Student: The target is the catalytic subunit of molybdopterin synthase from Gammaproteobacteria: MSSQIIDCHFEPYQLLNEHQQTLQAGSFGACACFVGSMRDFNDNASVSGMQLEHYPQMTAHYLDKLEQQARQQWPLLDCLIVHRVGAIAPNDPIVLIGCWSAHRRAALEACAWLIEELKQRAPFWKKETRPDGERWVESNTDGH

The starting binder is this nanobody: EVQLVESGGGLVQAGGSLRLSCVASGITISGDDLAWYRQPPGNERDWVATIMGEELFYADSVKGRFTVSRDNAKNTLYLQMNSLEPEDTATYYCWDMDRGIWGQGTLVTVSS

Predicted complex (target, then binder):
């Protein structure tokens, strides 16, 4: 199990490279990765930060199950999920996914599946901070 | 076939209550980790509540108002929603974490 939840800044590309060095040389033919970061703008308003909250035992269990499900569906050599929580600033990385496999299709498909699963199911909740105070972020999709 | 089916949604006045059900077929959900999510109109899907073993977890926005439970004999997950607010308006989905499957969703509309 290589899934992690962290509460501080991390360097996703350095972490990805360090993890890859733990794999047997020559064992994989592909790595697919995704890095999700916080945007500094939402709904035409500046966003200066956000707070992600979680229950540590629940979220750790969730990520472990998600990794297991990916390994059951694709012939992955390895899978890495790192998700940040707590206080997050614009441009900070939030999530890193890495998938290694012998051939490109498994890595790409598993990575894409993991991205969508985390987007849809990550059990976090958030409040965004804007320059003039804390604001609930509203969607303006009801109008064109 | 394996599926989860939500029911119990509808239109309710603010301050009212609803009980949502999620009935599983083709699988037994006894022992599975299960959750409720909701998607407000035009917004992302948000986590609501999780039942994991005997432990219950709630998002801050619903804590004290919503209760998640399960009835293993009926193969059903429940969400009791009290003191409903207009901000609770959403399509509610159940999720079986162990099997990676979602229900179709049930719409809850809370009017003031």
């Amino acid at each position: 199990m290589s899934s992690q939840i962290i509460d501080c800044h991390f360097e996703p590309y350095q972490l990805l490279n360090e993890h890859q060095q733990t794999l047997q040389a020559g064992s994989f033919g592909a790595c697919a990765c995704f890095v999700g970061s916080m945007r500094d703008f939402n709904d035409n308003a500046s966003v200066s930060g956000m707070q992600l909250e979680h229950y540590p035992q629940m979220t750790a269990h969730y990520l472990d199950k998600l990794e297991q499900q990916a390994r059951q569906q694709w012939p992955l050599l390895d899978c890495l999920i790192v998700h940040r929580v707590g206080a997050i600033a614009p441009n900070d990385p939030i999530v890193l996914i890495g998938c290694w496999s012998a051939h490109r299709r498994a890595a790409l498909e598993a990575c894409a599946w993991l991205i969508e699963e985390l987007k849809q199911r990550a059990p976090f909740w958030k409040k965004e901070t804007r320059p003039d105070g804390e604001r609930w972020v509203e969607s303006n999709t009801d109008g064109h | 076939e394996v599926q989860l089916v939500e029911s119990g949604g509808g239109l309710v006045q603010a301050g009212g209550s609803l009980r949502l059900s999620c009935v599983a077929s083709g699988i037994t959900i006894s022992g599975d980790d299960l959750a409720w999510y909701r998607q407000p109109p035009g917004n992302e899907r948000d986590w609501v509540a999780t039942i994991m073993g005997e432990e219950l977890f709630y998002a801050d926005s619903v804590k004290g108002r919503f209760t998640v439970s399960r009835d293993n004999a009926k193969n059903t997950l429940y969400l009791q929603m009290n003191s409903l607010e207009p901000e609770d308006t959403a399509t509610y989905y159940c999720w079986d974490m162990d099997r990676g499957i979602w229900g179709q969703g049930t719409l809850v509309t809370v009017s003031s």

How does it sit on the target?

Tutor: Both the structures and the effects on binding are computed, with nothing measured. Numbering runs sequentially along each chain, without an antibody scheme.

The nanobody's Trp47, Thr50, Met52 and Phe57 gather around target Met58, with Trp47 also reaching target Tyr55, Pro123 and Trp125. Its Tyr37, Trp95 and Trp102 lie against target Arg121, while Asp33 in CDR1 and Met97 and Asp98 in CDR3 meet the helical stretch from target His61 to Gln69.

Student: What happens with F57V and Y58E in CDR2?

Tutor: Binder Phe57 rests on target Tyr55 and Met58, and binder Tyr58 hydrogen-bonds through its backbone to that same Tyr55. The variant scores below the start. It has no reliable pose, but valine may be too short to cover the surface under the phenyl ring.

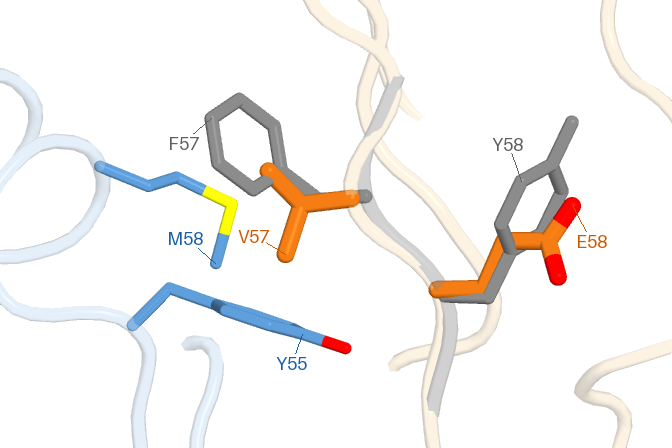
F57V and Y58E are laid onto the earlier pose, with old side chains gray, new ones orange, and target Tyr55 and Met58 blue. Dashes in these pictures mark polar contacts in a single prediction; the text follows the consensus of the predictions, so the two can differ.

Student: And S30E with G31N?

Tutor: Neither Ser30 nor Gly31, in the binder's CDR1, keeps a steady hold on the target. The modelled interaction is about the same, and the starting design is kept. The new residues make no lasting contact either, which probably explains it.

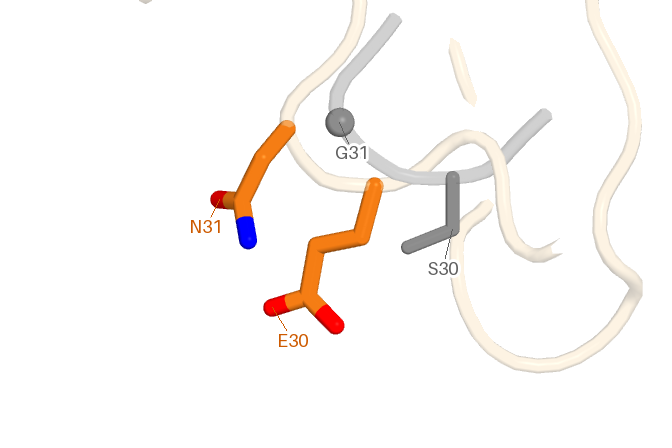
S30E and G31N are shown, with no target residue near enough to draw.

Student: What about D33S, E55P, Y58N and G100S together?

Tutor: Binder Asp33 hydrogen-bonds to target His61, and Tyr58 has its backbone bond to target Tyr55. Binder Glu55 and Gly100 only graze target Gln57 and Gln69, respectively. This variant is expected to be a weaker binder than the start. Its placement is uncertain, so the contacts cannot say which replacement is responsible.

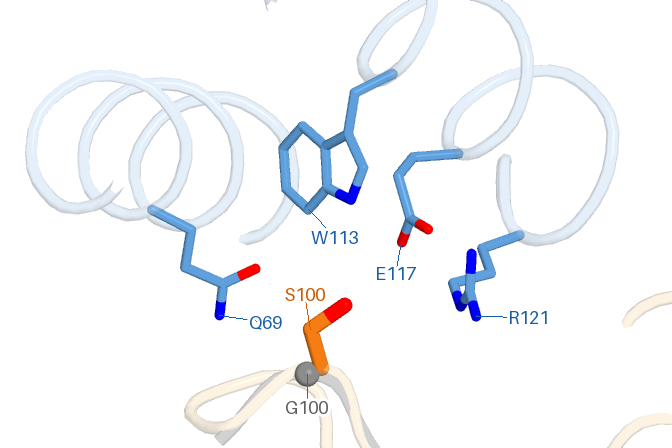
G100S is overlaid on the earlier pose near target Gln69, Trp113, Glu117 and Arg121.

Student: How do T50S and F57A fare?

Tutor: Binder Thr50 and Phe57 both touch target Met58, and the ring also meets target Tyr55. The modelled interaction gets weaker than at the start. No clear pose emerges; both replacements remove carbon, plausibly leaving that nonpolar patch less covered.

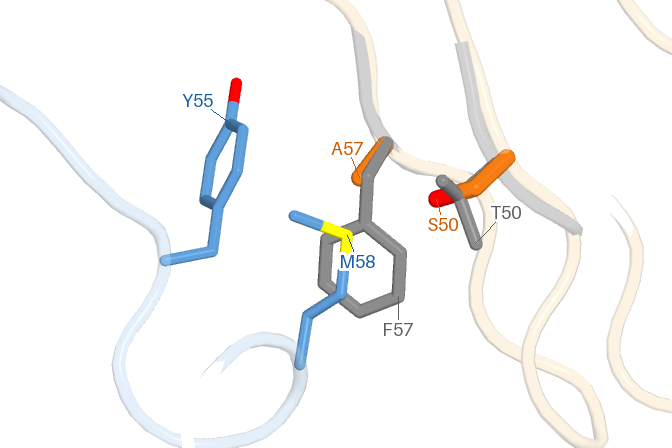
F57A and T50S are placed on the earlier pose beside target Tyr55 and Met58.

Student: What do Y58I and A59Q do?

Tutor: Binder Tyr58 offers its backbone to target Tyr55, while Ala59 has no regular partner. The pair scores above the start and becomes the best design so far. Ile58 keeps the backbone bond, which needs no particular side chain, and Gln59 lies against target Trp125. Elsewhere, binder Asp33 gains a salt bridge to target Lys65, and binder Asp60 loses its hydrogen bond to target Trp125. Glutamine's longer reach may help, though neither replacement is tested alone.

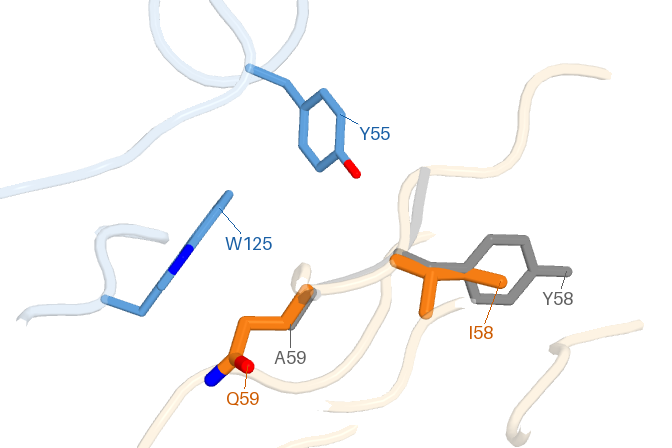
Y58I and A59Q appear with target Tyr55 and Trp125.

Student: From there, what about A35L, T50Y, F57M and M97D?

Tutor: Binder Ala35 has no steady contact, Thr50 touches target Met58, and Phe57 covers target Tyr55 and Met58. Binder Met97 leans on target Tyr62 and bonds through its backbone to target Gln69. The combination is computed to be strongly unfavorable. It lacks a dependable pose; crowding by larger side chains or a charge at a nonpolar contact could each contribute.

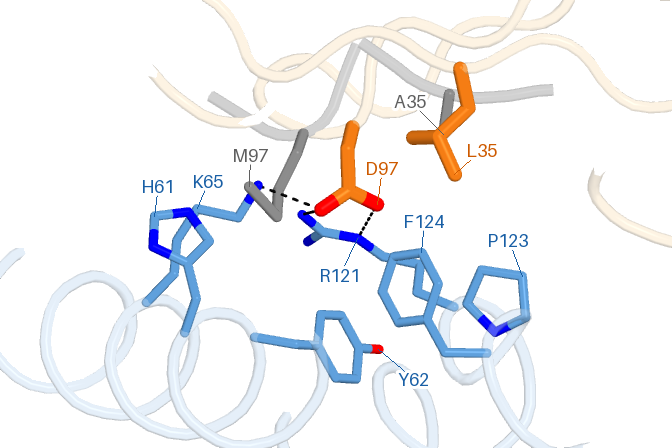
M97D and A35L are shown among target His61, Tyr62, Lys65, Arg121, Pro123 and Phe124.

Student: And M52S with I58Y?

Tutor: Binder Met52 lies against target Met58 and His61, and Ile58 holds the backbone bond to target Tyr55. The variant scores far below the best design so far, with no convincing pose. Since the start docks with Tyr58, losing methionine's long nonpolar chain is the likelier cause.

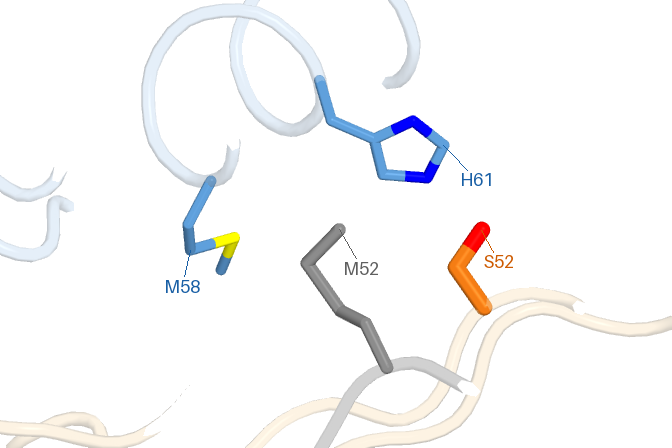
M52S is drawn beside target Met58 and His61.

Student: What comes of F57L and D98A?

Tutor: Binder Phe57 sits on target Tyr55 and Met58, and Asp98 forms a salt bridge with target Lys65. Replacing them is predicted to destabilize the complex greatly. The pose is unresolved, and with an aromatic ring and a charge removed together, their shares cannot be separated.

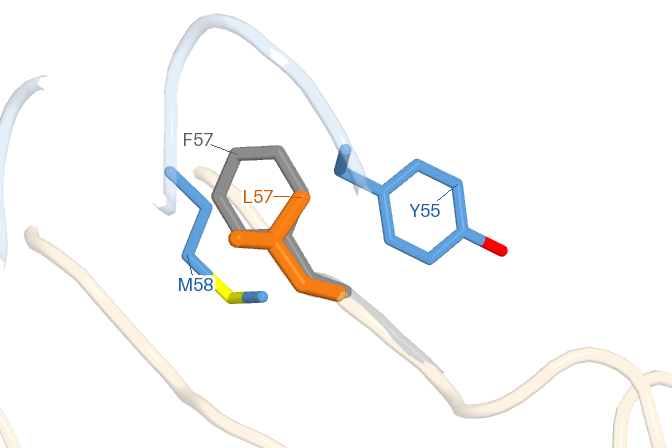
F57L is superimposed on the earlier pose with target Tyr55 and Met58.

Student: How about D33E and T50N?

Tutor: Binder Asp33 engages target His61 and Lys65, while Thr50 touches target Met58. The modelled interaction gets much weaker, and no placement is trustworthy. Glutamate keeps the charge but may hold it too far out, and asparagine may be too polar beside the methionine.

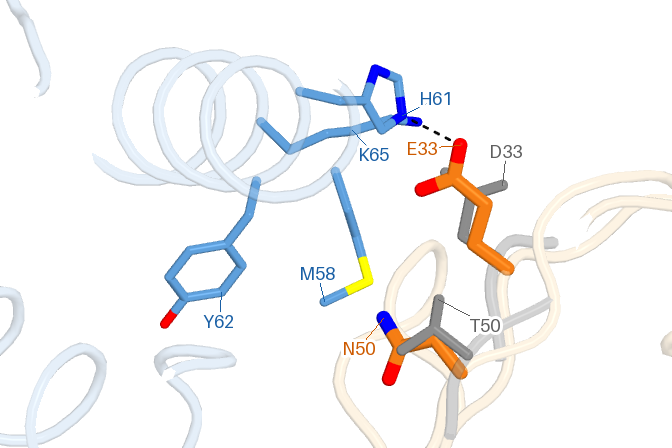
D33E and T50N appear with target Met58, His61, Tyr62 and Lys65.

Student: And M52F with W95K?

Tutor: Binder Met52 contacts target Met58 and His61, and Trp95 lies against target Arg121. This is expected to be a much weaker binder. There is no firm pose to inspect, but lysine could repel the arginine that an aromatic face suits, and rigid phenylalanine may fit less easily than methionine.

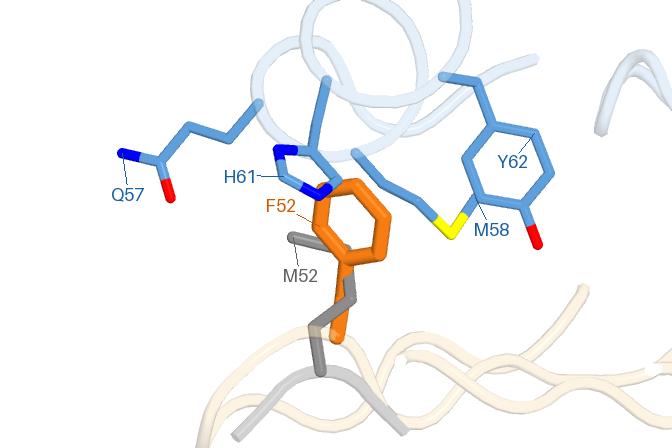
M52F is laid onto the earlier pose near target Gln57, Met58, His61 and Tyr62.

Student: What about D33Y, I58L, D98A and G100P?

Tutor: Binder Asp33 and Asp98 both pair with target Lys65, and Asp33 also bonds to target His61. Binder Ile58 has the backbone bond to target Tyr55, and Gly100 brushes target Arg121. The set is predicted to stabilize the complex and becomes the best design so far.

Tyr33 now nestles against target Met58 and Tyr62, while binder Asp32 takes over the bonds to target His61 and Lys65. Leu58 keeps the backbone bond, Ala98 has no steady partner, and Pro100 skims target Gln69. Binder Arg45 comes near target Arg121, a possible repulsion. Added aromatic packing, with a neighbor assuming the polar role, plausibly outweighs the costs, though no single replacement can be credited.

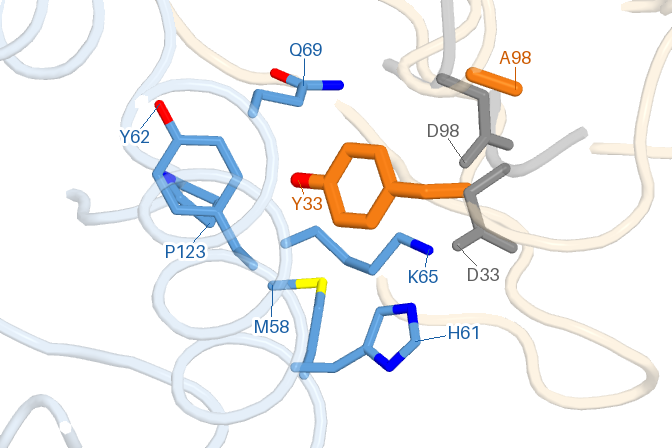
D33Y and D98A are shown with target Met58, His61, Tyr62, Lys65, Gln69 and Pro123.

Student: On that design, what do Y33D and Q59A do?

Tutor: Binder Tyr33 meets target Met58 and Tyr62, and Gln59 meets target Trp125. Restoring the starting residues scores far below the best design so far. No pose is reliable, and the loss suggests that at least one of those packing contacts matters here.

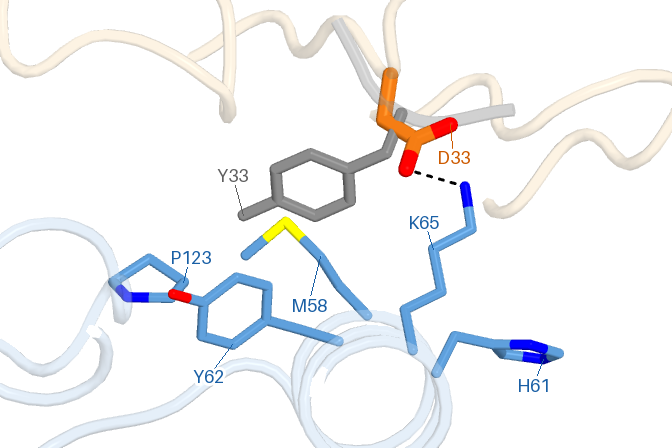
Y33D is drawn among target Met58, His61, Tyr62, Lys65 and Pro123.

Student: And D32H with Q59I?

Tutor: Binder Asp32 has a hydrogen bond to target His61 and a salt bridge to target Lys65; Gln59 rests on target Trp125. The pair is computed to be highly unfavorable, and its docking is uncertain. Histidine lacks the negative charge that suits lysine, although branched isoleucine might also fit poorly.

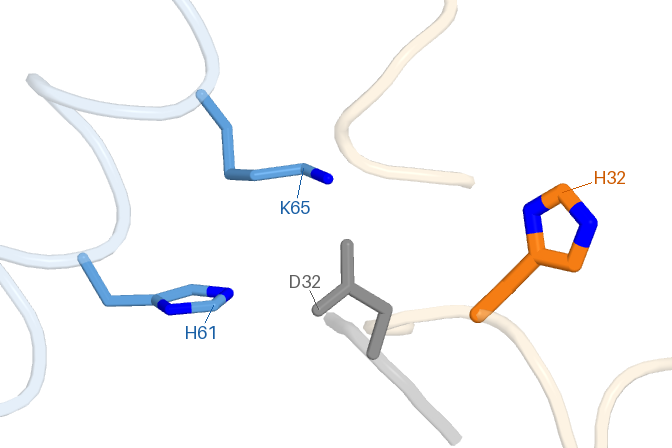
D32H is overlaid on the earlier pose beside target His61 and Lys65.

Student: How do T50M and F57L turn out?

Tutor: Binder Thr50 and Phe57 share target Met58, with the ring extending to target Tyr55. The modelled interaction gets far weaker, leaving no clear pose. Both newcomers are hydrophobic, so shape probably matters here as well as nonpolar character.

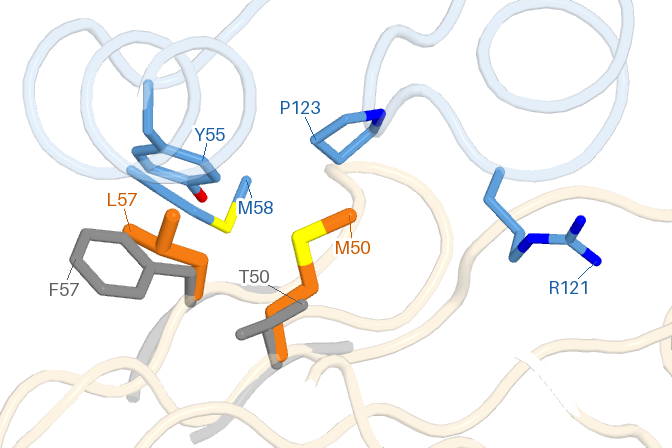
F57L and T50M are placed on the earlier pose with target Tyr55, Met58, Arg121 and Pro123.

Student: What about E55P and F57D?

Tutor: Binder Glu55 now hydrogen-bonds to target Gln57, and Phe57 still covers target Tyr55 and Met58. These replacements are predicted to destabilize the complex severely. The pose is unsettled, but proline cannot make glutamate's side-chain bond, and aspartate would be costly to bury against a nonpolar surface.

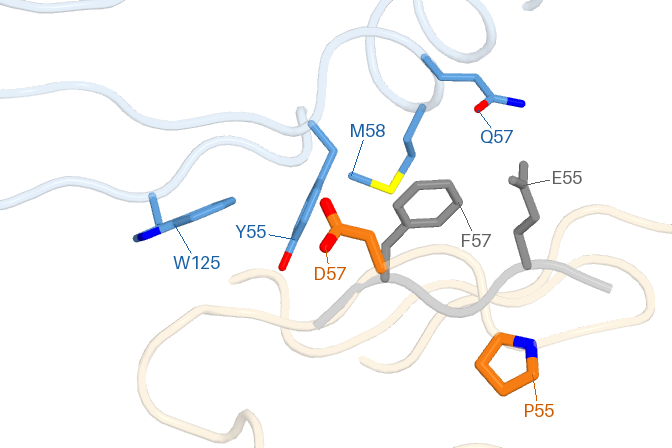
F57D and E55P are laid onto the earlier pose near target Tyr55, Gln57, Met58 and Trp125.

Student: And D32N with T50S?

Tutor: Binder Asp32 bonds to target His61 and Lys65, and Thr50 abuts target Met58. The variant scores far below the best design so far and cannot be placed with confidence. One replacement removes a charge and the other a methyl group, suggesting that at least one of these small features counts.

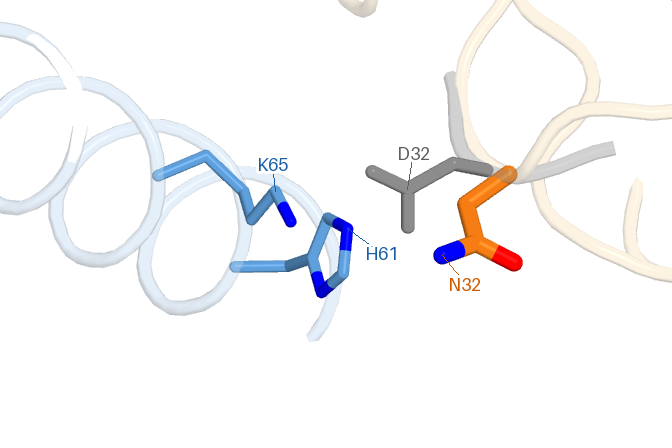
D32N is superimposed on the earlier pose with target His61 and Lys65.

Student: What happens with F57I and M97I?

Tutor: Binder Phe57 touches target Tyr55 and Met58. Binder Met97 spans target Tyr62, Lys65 and Leu66, with its backbone bonded to target Gln69. The result is expected to be a much weaker binder. Ile57 keeps both partners and Ile97 keeps the backbone bond, but its side chain meets only target Lys65. The pose shifts, parting binder Arg45 from target Arg121 and breaking the bonds from binder Glu55 and Leu58 to target Gln57 and Tyr55. Isoleucine, branched near the backbone, probably lacks the reach of the residues it replaces.

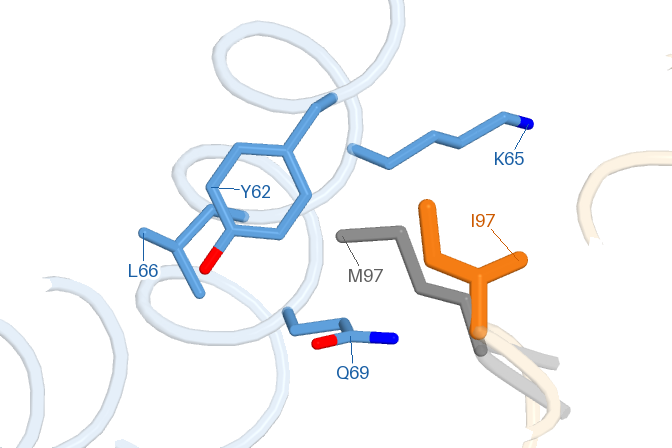
M97I appears with target Tyr62, Lys65, Leu66 and Gln69.

Student: And L58I with A98D?

Tutor: Binder Leu58 makes the backbone bond to target Tyr55, and Ala98 has no lasting contact. The modelled interaction gets stronger, so both replacements are kept. Ile58 preserves the bond, and Asp98 restores a salt bridge to target Lys65. That charge pair is a plausible reason, though the two changes are not separated.

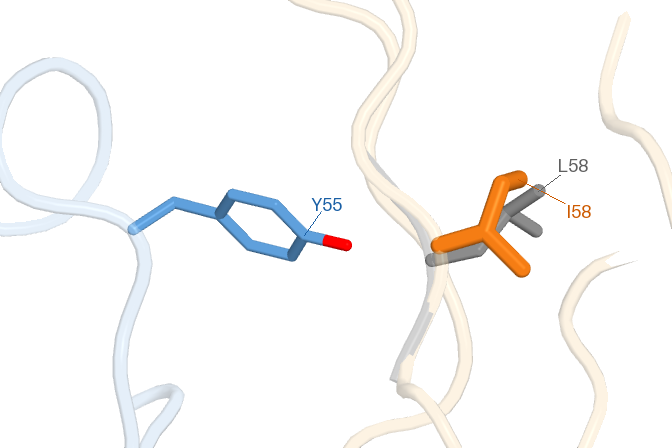
L58I is shown beside target Tyr55.

Student: Which design is best overall?

Tutor: That one, carrying D33Y, Y58I, A59Q and G100P relative to the start. It scores far above the starting design, and its predicted interface is moderately confident. Its sequence is: EVQLVESGGGLVQAGGSLRLSCVASGITISGDYLAWYRQPPGNERDWVATIMGEELFIQDSVKGRFTVSRDNAKNTLYLQMNSLEPEDTATYYCWDMDRPIWGQGTLVTVSS

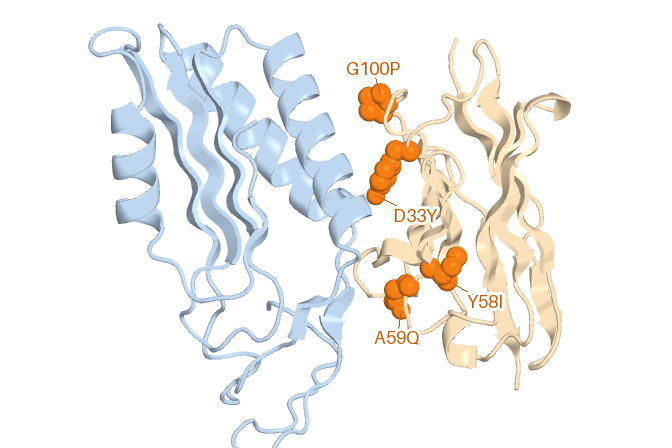
The whole final complex shows the target in pale blue, the binder in pale orange, and side chains that differ from the start as orange spheres.

Student: So what does this target want from a binder?

Tutor: The predictions favor closely fitted packing around target Met58 and Tyr55, from aromatic binder Tyr33, Trp47 and Phe57, compact Thr50 and flexible Met52. They favor acidic binder residues at 32 and 98 facing target Lys65, and a long nonpolar Met97 reaching target Tyr62 and Leu66. Target Arg121 is met by the binder's aromatic Tyr37, Trp95 and Trp102, and target Trp125 by binder Gln59 and Asp60. Binder position 58 bonds through its backbone, with isoleucine or leucine in the higher-scoring designs.

Because replacements always come in groups, each preference is an inference. Still, the predictions argue against replacing binder Thr50, Met52, Phe57 or Met97, even with similar residues, against removing the charge from binder Asp32, and against putting a positive side chain in place of binder Trp95 beside target Arg121.